Sequence changes in a nanobody designed against cystatin F

Target, cystatin F from Laurasiatheria (possibly a single domain of the protein): CTKFSSGSVSHPDFCSQILKSDVKPGFPKTIKTNNPDVLRAARHSAESFNNCSNDAFLFRESRISRALVQIVKGLKFMLDVDIGRTTCRKTGHANLDDCGFQTNRTLQWTLSCYSEVWVIPWLQTTEVSVLHCH

Starting nanobody, with residues numbered sequentially along the chain: QVKLQESGGGLVQPGESLTLSCAVSVRISRYADLGWYRQAPGKQREMVASIILGLSPEYLDSVKGRFTVSRDNTKNTVKLQMNSLKPEDTAIYYCNAEFAGEEGGSEYWGQGTQVTVSS

Backbone model:
Amino acid sequence: CTKFSSGSVSHPDFCSQILKSDVKPGFPKTIKTNNPDVLRAARHSAESFNNCSNDAFLFRESRISRALVQIVKGLKFMLDVDIGRTTCRKTGHANLDDCGFQTNRTLQWTLSCYSEVWVIPWLQTTEVSVLHCH
Amino acid sequence: QVKLQESGGGLVQPGESLTLSCAVSVRISRYADLGWYRQAPGKQREMVASIILGLSPEYLDSVKGRFTVSRDNTKNTVKLQMNSLKPEDTAIYYCNAEFAGEEGGSEYWGQGTQVTVSS
């Protein structure tokens, strides 16, 4: 796993080829950050971060500052989301719902992330296609 | 190919109610983005209400608590219940549908229905 280089294509010219197919995605639309489907997409983003993280602790979504949804081949969520270190160790079988954020100043770490989460209902799949944190 | 037909518009007094209905010519997906937009003379079209994901309706702030959007996927209809109507709600109301599919999304608009709230 790499954070987003293996799950996304960063070449600008690649995006222009999609316009040739006559398939038109819908326009991105603002959606409330407390929408249940947005919350679920943010959780998937945190889970994707944890799958590629070498940290000793699990990270969890904390604040969603912006959310867009777009009709494409499925639903594409585009999120500005903070992902913060929790007190749950990565080697445990913790449910992230039960993981509180670190309160020890030496262990606190929150990343500002942009994610794209692709939900394809007829395939029963959810995929984090872009995750960009710093 | 997909046709949207609005109905239910008309002239009403302030404080009265109207129900707008939109018939969709094809079966609608649970994941279709269905909604209502309005355009007053000289103003830009604005979103009034939508069911982007079928379970999580969104509303323009000025209509919250007064308007309710609903959809019936078995009858292929989208409705907008408009209560406590005000003169500022006067506009042409448009039904909008956007369908997700394996080859991407497609967006459709109705012809509009006039809602006039007079003093």

All structures and effects on binding described here were computed, and none was measured.

The first variant combined L53G+S56T in CDR2 of the binder and was predicted to compromise binding. It removed a branched hydrophobic side chain at position 53, leaving a more flexible backbone, and added a methyl group at position 56. Neither the starting design nor the variant could be placed on the target with confidence, so the loss could not be traced to a contact or to either change alone. The starting design remained the parent.

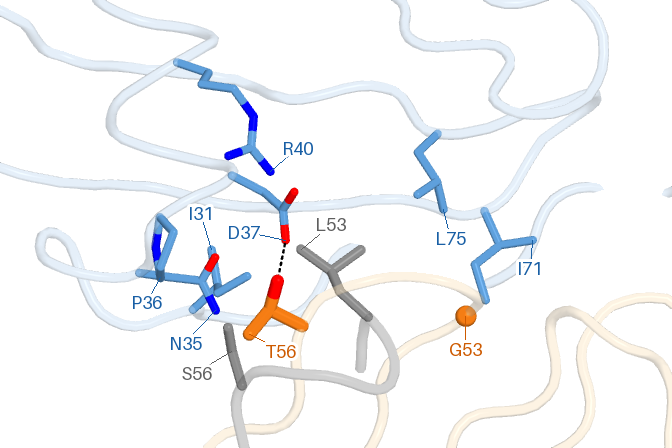
L53G+S56T near target I31, N35, P36 and D37, with old side chains in gray, new ones in orange and target residues in blue. Dashes in these pictures mark polar contacts in a single prediction; the text counts only contacts that most of the models share.

The Y31K variant, in CDR1, showed poorer predicted binding. It exchanged an aromatic ring for a flexible, positively charged side chain. Losing the ring's broad packing surface may have mattered, but the binding mode was uncertain both before and after, and the change was dropped.

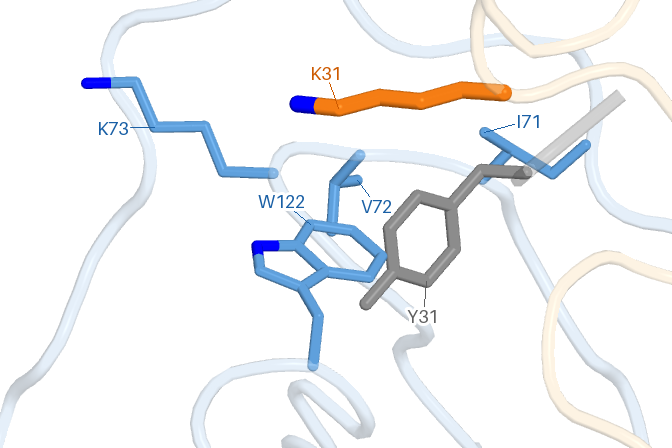
Y31K near target I71, V72, K73 and W122, with the old binder laid onto the new pose.

As for A100K, in CDR3, the binder ended up binding worse in the prediction. Lysine needs much more room than alanine and is costly to bury without a partner for its charge. No reliable pose was available to show whether either difficulty applied, and A100 was retained.

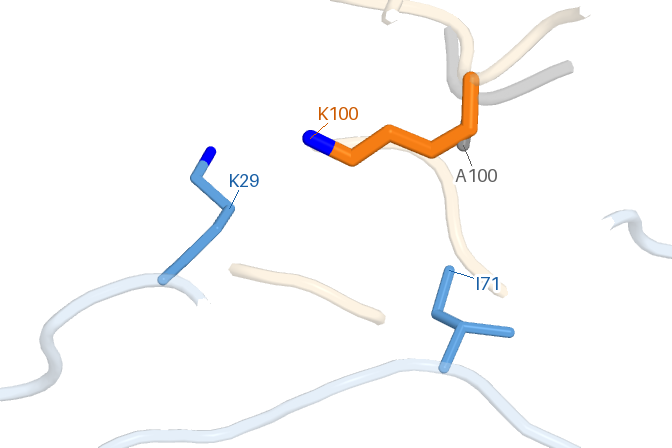
A100K near target K29 and I71, with the old binder laid onto the new pose.

When E58F was made at the end of CDR2, binding to the target was expected to be poorer. The change took away a negative charge and supplied a large nonpolar ring. The position of the binder on the target stayed unresolved, leaving no contacts from which to explain the result, and the parent kept its glutamate.

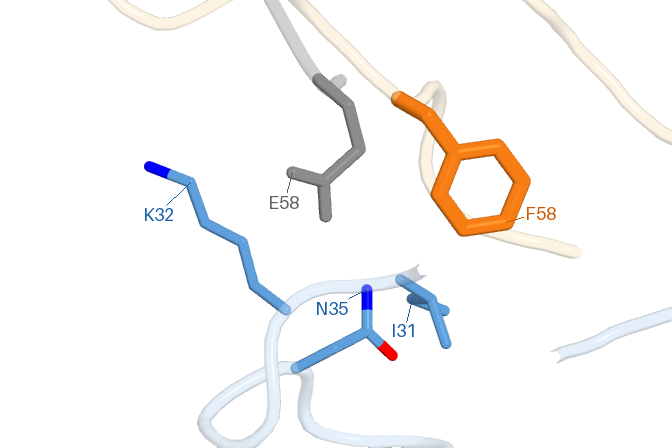
E58F with target I31, K32 and N35.

The S56K substitution, in CDR2, reduced predicted affinity for the target. Like the lysines tried at binder positions 31 and 100, it added positive charge without producing a well-defined complex. Electrostatic repulsion was one possible reading of these results, although each change also altered the shape of the side chain. S56 was retained.

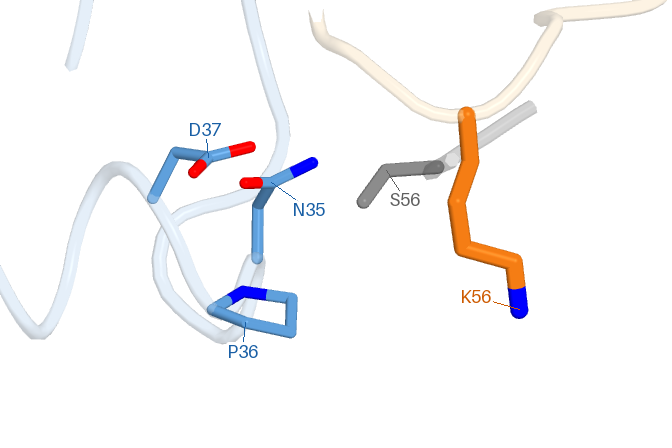
S56K with target N35, P36 and D37.

Variant I52Y behaved as a compromised binder in the calculations. It replaced a compact aliphatic residue in CDR2 with a larger, rigid ring carrying a hydroxyl group. Once more, neither parent nor variant settled into a trustworthy pose, so a poor steric fit was only a conjecture. The change was not kept.

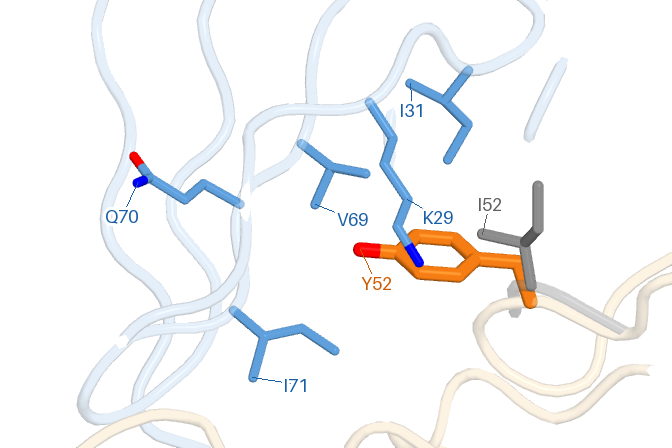
I52Y near target K29, I31, V69, Q70 and I71, with the old binder laid onto the new pose.

In the modelling, I52L appeared to boost binding. Where the parent had lacked a dependable pose, the variant had one, with binder L52 resting against target K29 in a loop, the nearby I31, and V69 on a strand. These residues offered a nonpolar surface, since the stem of a lysine is itself hydrocarbon. Leucine and isoleucine have the same composition, but leucine branches one carbon farther from the backbone. Together with the tyrosine result, this suggested that the site selected for shape as well as hydrophobicity. I52L became the parent.

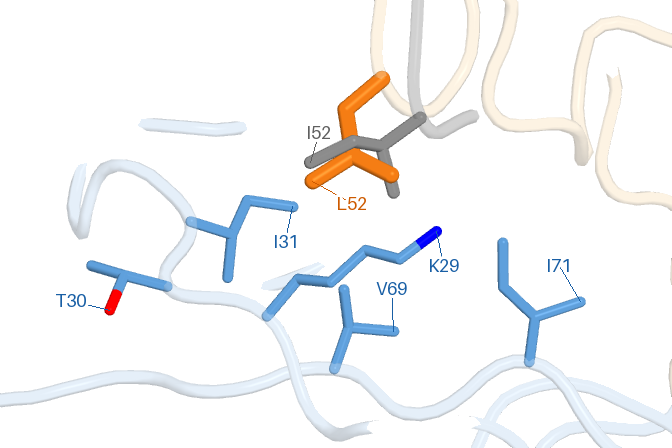
I52L with target K29, T30, I31, V69 and I71.

The E107F variant, near the end of CDR3, showed better predicted binding. Neither the glutamate nor the phenylalanine touched the target consistently in this comparison. The new interaction lay elsewhere in the loop, where binder G101 formed a backbone-to-backbone hydrogen bond with target K73. The benefit may therefore have been indirect, perhaps through the conformation of CDR3, but the contacts at position 107 did not explain it. E107F was carried forward alongside I52L.

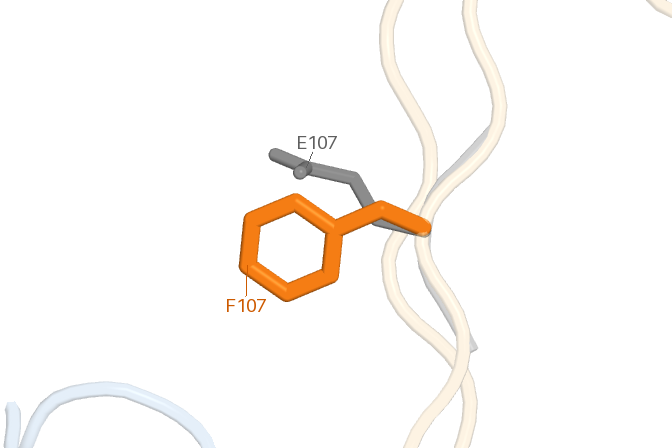
E107F, with the old binder laid onto the new pose and no target residue close enough to be drawn.

As for L55P+E102P, the binder ended up with better computed binding. In CDR2, P55 lay against target P36 as the leucine had, and the backbone of the neighboring binder G54 gained a hydrogen bond to target N35. In CDR3, E102 had hydrogen-bonded to target W122, whereas P102 packed against it. The bond between binder G101 and target K73 was lost. Proline restricts the backbone and presents a nonpolar ring well suited to lying against tryptophan or another proline, so loop stiffening and packing were both plausible contributors. The two changes were not tested separately, and both entered the parent.

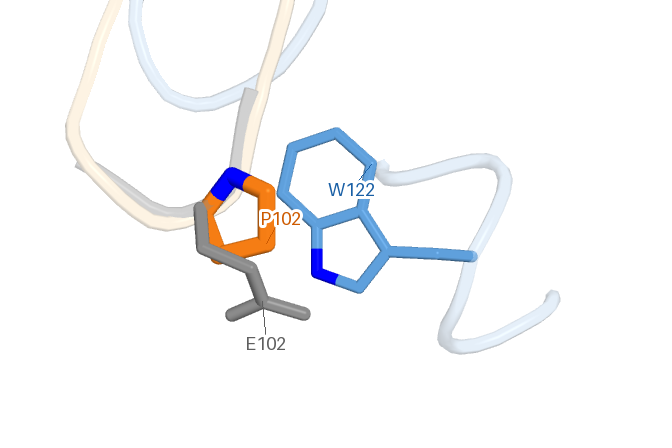
E102P with target W122.

With G105L+F107I made in CDR3, binding to the target was expected to be far poorer. In the current parent, binder G105 shared a backbone hydrogen bond with target V72, and F107 now rested on target V23 and P25. In the variant, L105 bonded instead to the backbone of target K24 and packed against target K24, P25 and I71, while I107 had no lasting contact. The whole pose shifted. Binder L53 gained a backbone hydrogen bond to target N35, but binder D33 lost its packing on target K29, and binder L52 came away from both K29 and I31. The new leucine contacts thus seemed to come at the expense of established ones, although the damage could not be divided between the two changes. Both were discarded.

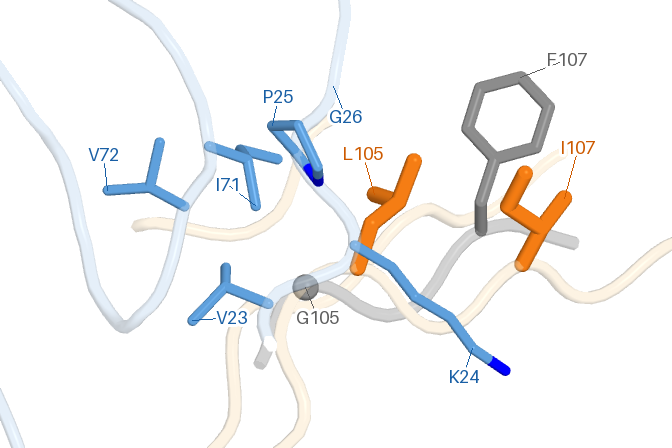
G105L+F107I with target V23, K24, P25, G26, I71 and V72.

The L53M+F107L substitutions were roughly neutral with respect to predicted affinity. Binder L53 in CDR2 had packed against target I31, D37, L75 and F77. Methionine kept I31, L75 and F77, exchanged D37 for V69 and I71, and made a backbone hydrogen bond to target N35. In CDR3, L107 covered target V23 and P25 as phenylalanine had, and binder Y31 in CDR1 gained packing on target V119. Both changes preserved hydrophobic side chains at largely hydrophobic sites, which could account for the similar result, though opposing effects might also have cancelled. The parent was left unchanged.

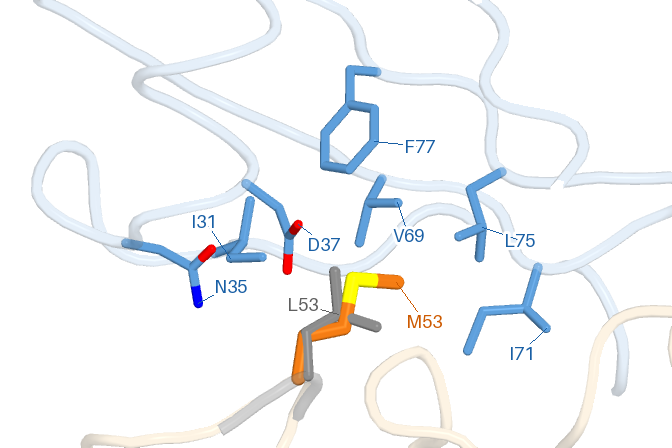
L53M with target I31, N35, D37, V69, I71, L75 and F77.

Variant E98T behaved as a weaker binder in the prediction. From the start of CDR3, binder E98 had formed a salt bridge with target K29, accepted a hydrogen bond from the backbone of target G26 and packed against target I71. The shorter, uncharged threonine kept only the I71 contact. Binder L52 also lost target K29 and I31, and binder P55 lost target P36. New contacts from binder Y37 to target P25, binder S50 to target K29 and the binder L53 backbone to target N35 did not compensate. The glutamate seemed to help hold the target's K29 loop in register with CDR2, and it was retained.

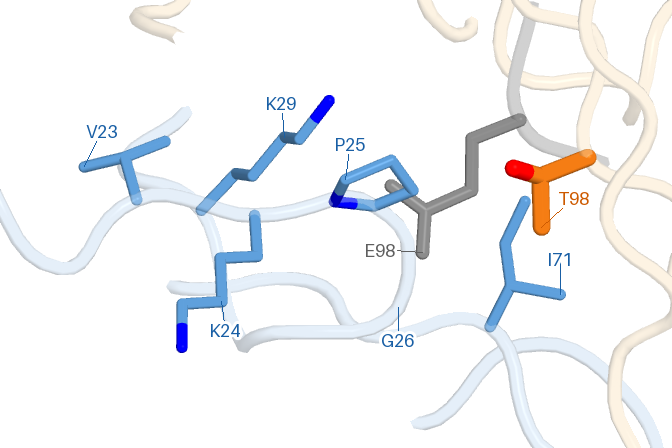
E98T with target V23, K24, P25, G26, K29 and I71.

According to the calculations, F107Y appeared to compromise binding. The change added only a hydroxyl group to this CDR3 residue, yet the tyrosine no longer held the contact with target V23 and P25 that phenylalanine had made. Those nonpolar side chains offer no hydrogen-bonding partner, so the hydroxyl may have favored a more solvent-exposed position. This reading fitted the persistence of the contact with leucine, although its loss in the isoleucine-containing variant suggested that hydrophobicity alone was not enough. F107 stayed in the parent.

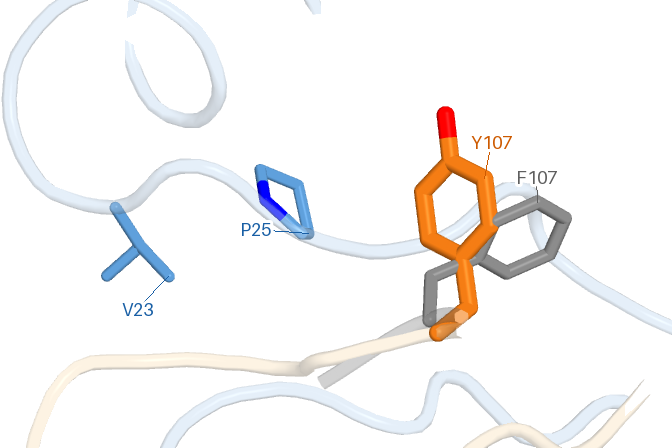
F107Y with target V23 and P25.

The A32G variant, in CDR1, showed essentially unchanged predicted binding. Binder A32 had only grazed target I71, and glycine did the same. The methyl group apparently contributed little to the interface, and the added backbone freedom brought no evident benefit. The parent kept its alanine.

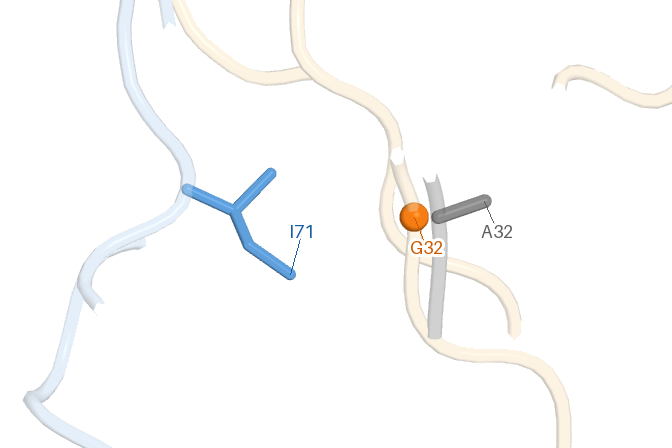
A32G with target I71.

As for E98Q+F99V, in CDR3, the binder ended up binding far worse in the model. Q98 preserved the hydrogen bond to the backbone of target G26 and packed against target P25, but lost the K29 salt bridge and the I71 contact. Binder position 99 only brushed target I71 with either side chain. Binder D33 again lost its packing on target K29, and binder L52 lost K29 and I31, despite gains between the binder L53 backbone and target N35 and between binder F107 and target G26. Glutamine has nearly the shape of glutamate without the charge, so this result and E98T together pointed to a need for the charge. F99V might nevertheless have added to the loss by altering support for the loop. Neither change was kept.

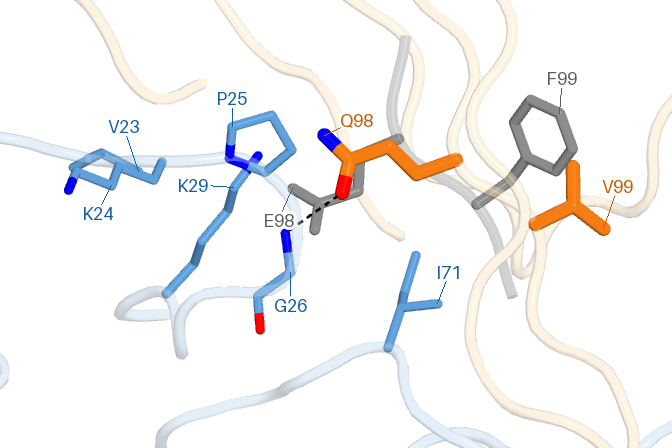
E98Q+F99V with target V23, K24, P25, G26, K29 and I71.

When L53M+G104Y was made, binding to the target was expected to be poorer. In CDR2, M53 kept target L75 and F77, added V69 and a backbone hydrogen bond to N35, and gave up I31 and D37. In CDR3, Y104 packed against target V72 and K73, which glycine had only skimmed, and binder A100 gained contact with target L75. However, the backbone hydrogen bond between binder G105 and target V72 disappeared. Because L53M had been tolerated alongside F107L, the tyrosine was the likelier cause, possibly by displacing the glycine-rich backbone, but neither change was tested alone. The parent was retained.

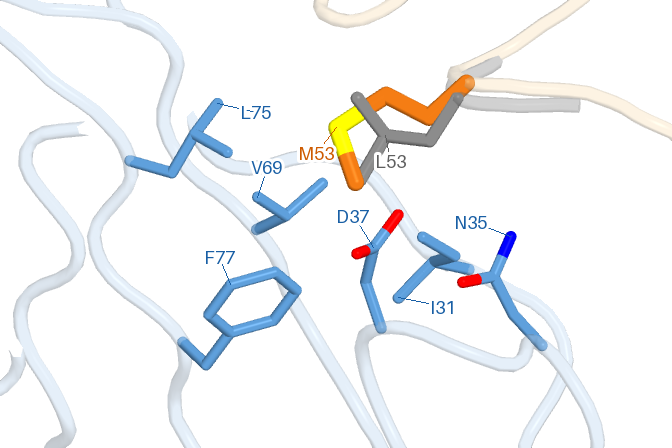
L53M with target I31, N35, D37, V69, L75 and F77.

The best design overall carried I52L+L55P+E102P+E107F. It was predicted to bind far better than the starting nanobody, and its modelled interface was of moderate confidence.

Final sequence: QVKLQESGGGLVQPGESLTLSCAVSVRISRYADLGWYRQAPGKQREMVASILLGPSPEYLDSVKGRFTVSRDNTKNTVKLQMNSLKPEDTAIYYCNAEFAGPEGGSFYWGQGTQVTVSS

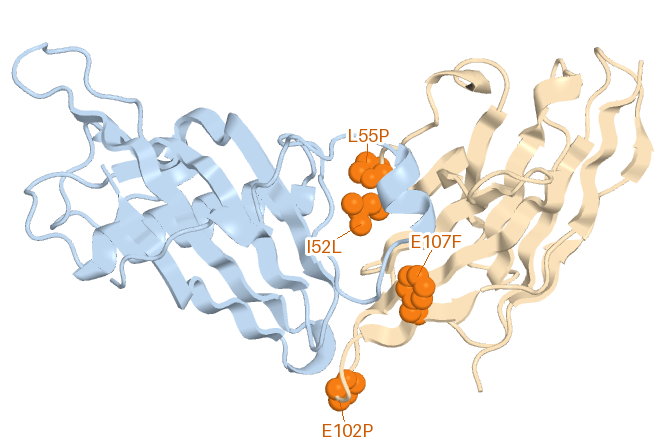
The whole final complex, with the target in pale blue, the binder in pale orange and side chains that differ from the start as orange spheres.

Overall, the predictions favored hydrophobic packing bordered by acidic residues that met the target's lysines. In CDR2, binder position 52 favored leucine over isoleucine or tyrosine against target K29, I31 and V69, while L53 covered target I31, L75 and F77. Binder Y31 extended this surface to target L75 and P121, and A100 lay against target G74. Prolines at binder positions 55 and 102, favored as a pair, met target P36 and W122. Position 107 was best served by phenylalanine, or possibly leucine, over target V23 and P25.

Among the polar contacts, the best supported was that of binder E98 with target K29 and the G26 backbone. Binder D33 also paired with target K29, binder E58 with target K32, and binder R30 with target D37, although R30 lay close to the like-charged target R40. The backbones of binder G54 and G105 bonded to target N35 and V72, respectively. The predictions disfavored removing the acids at binder positions 58 and 98, placing lysine at 31, 56 or 100, and placing tyrosine at 52 or 107. Combinations that put bulky residues at 104 or 105 also fared poorly. Extra contacts were not enough in themselves, and every variant that pulled binder L52 away from target K29 and I31 was predicted to bind worse.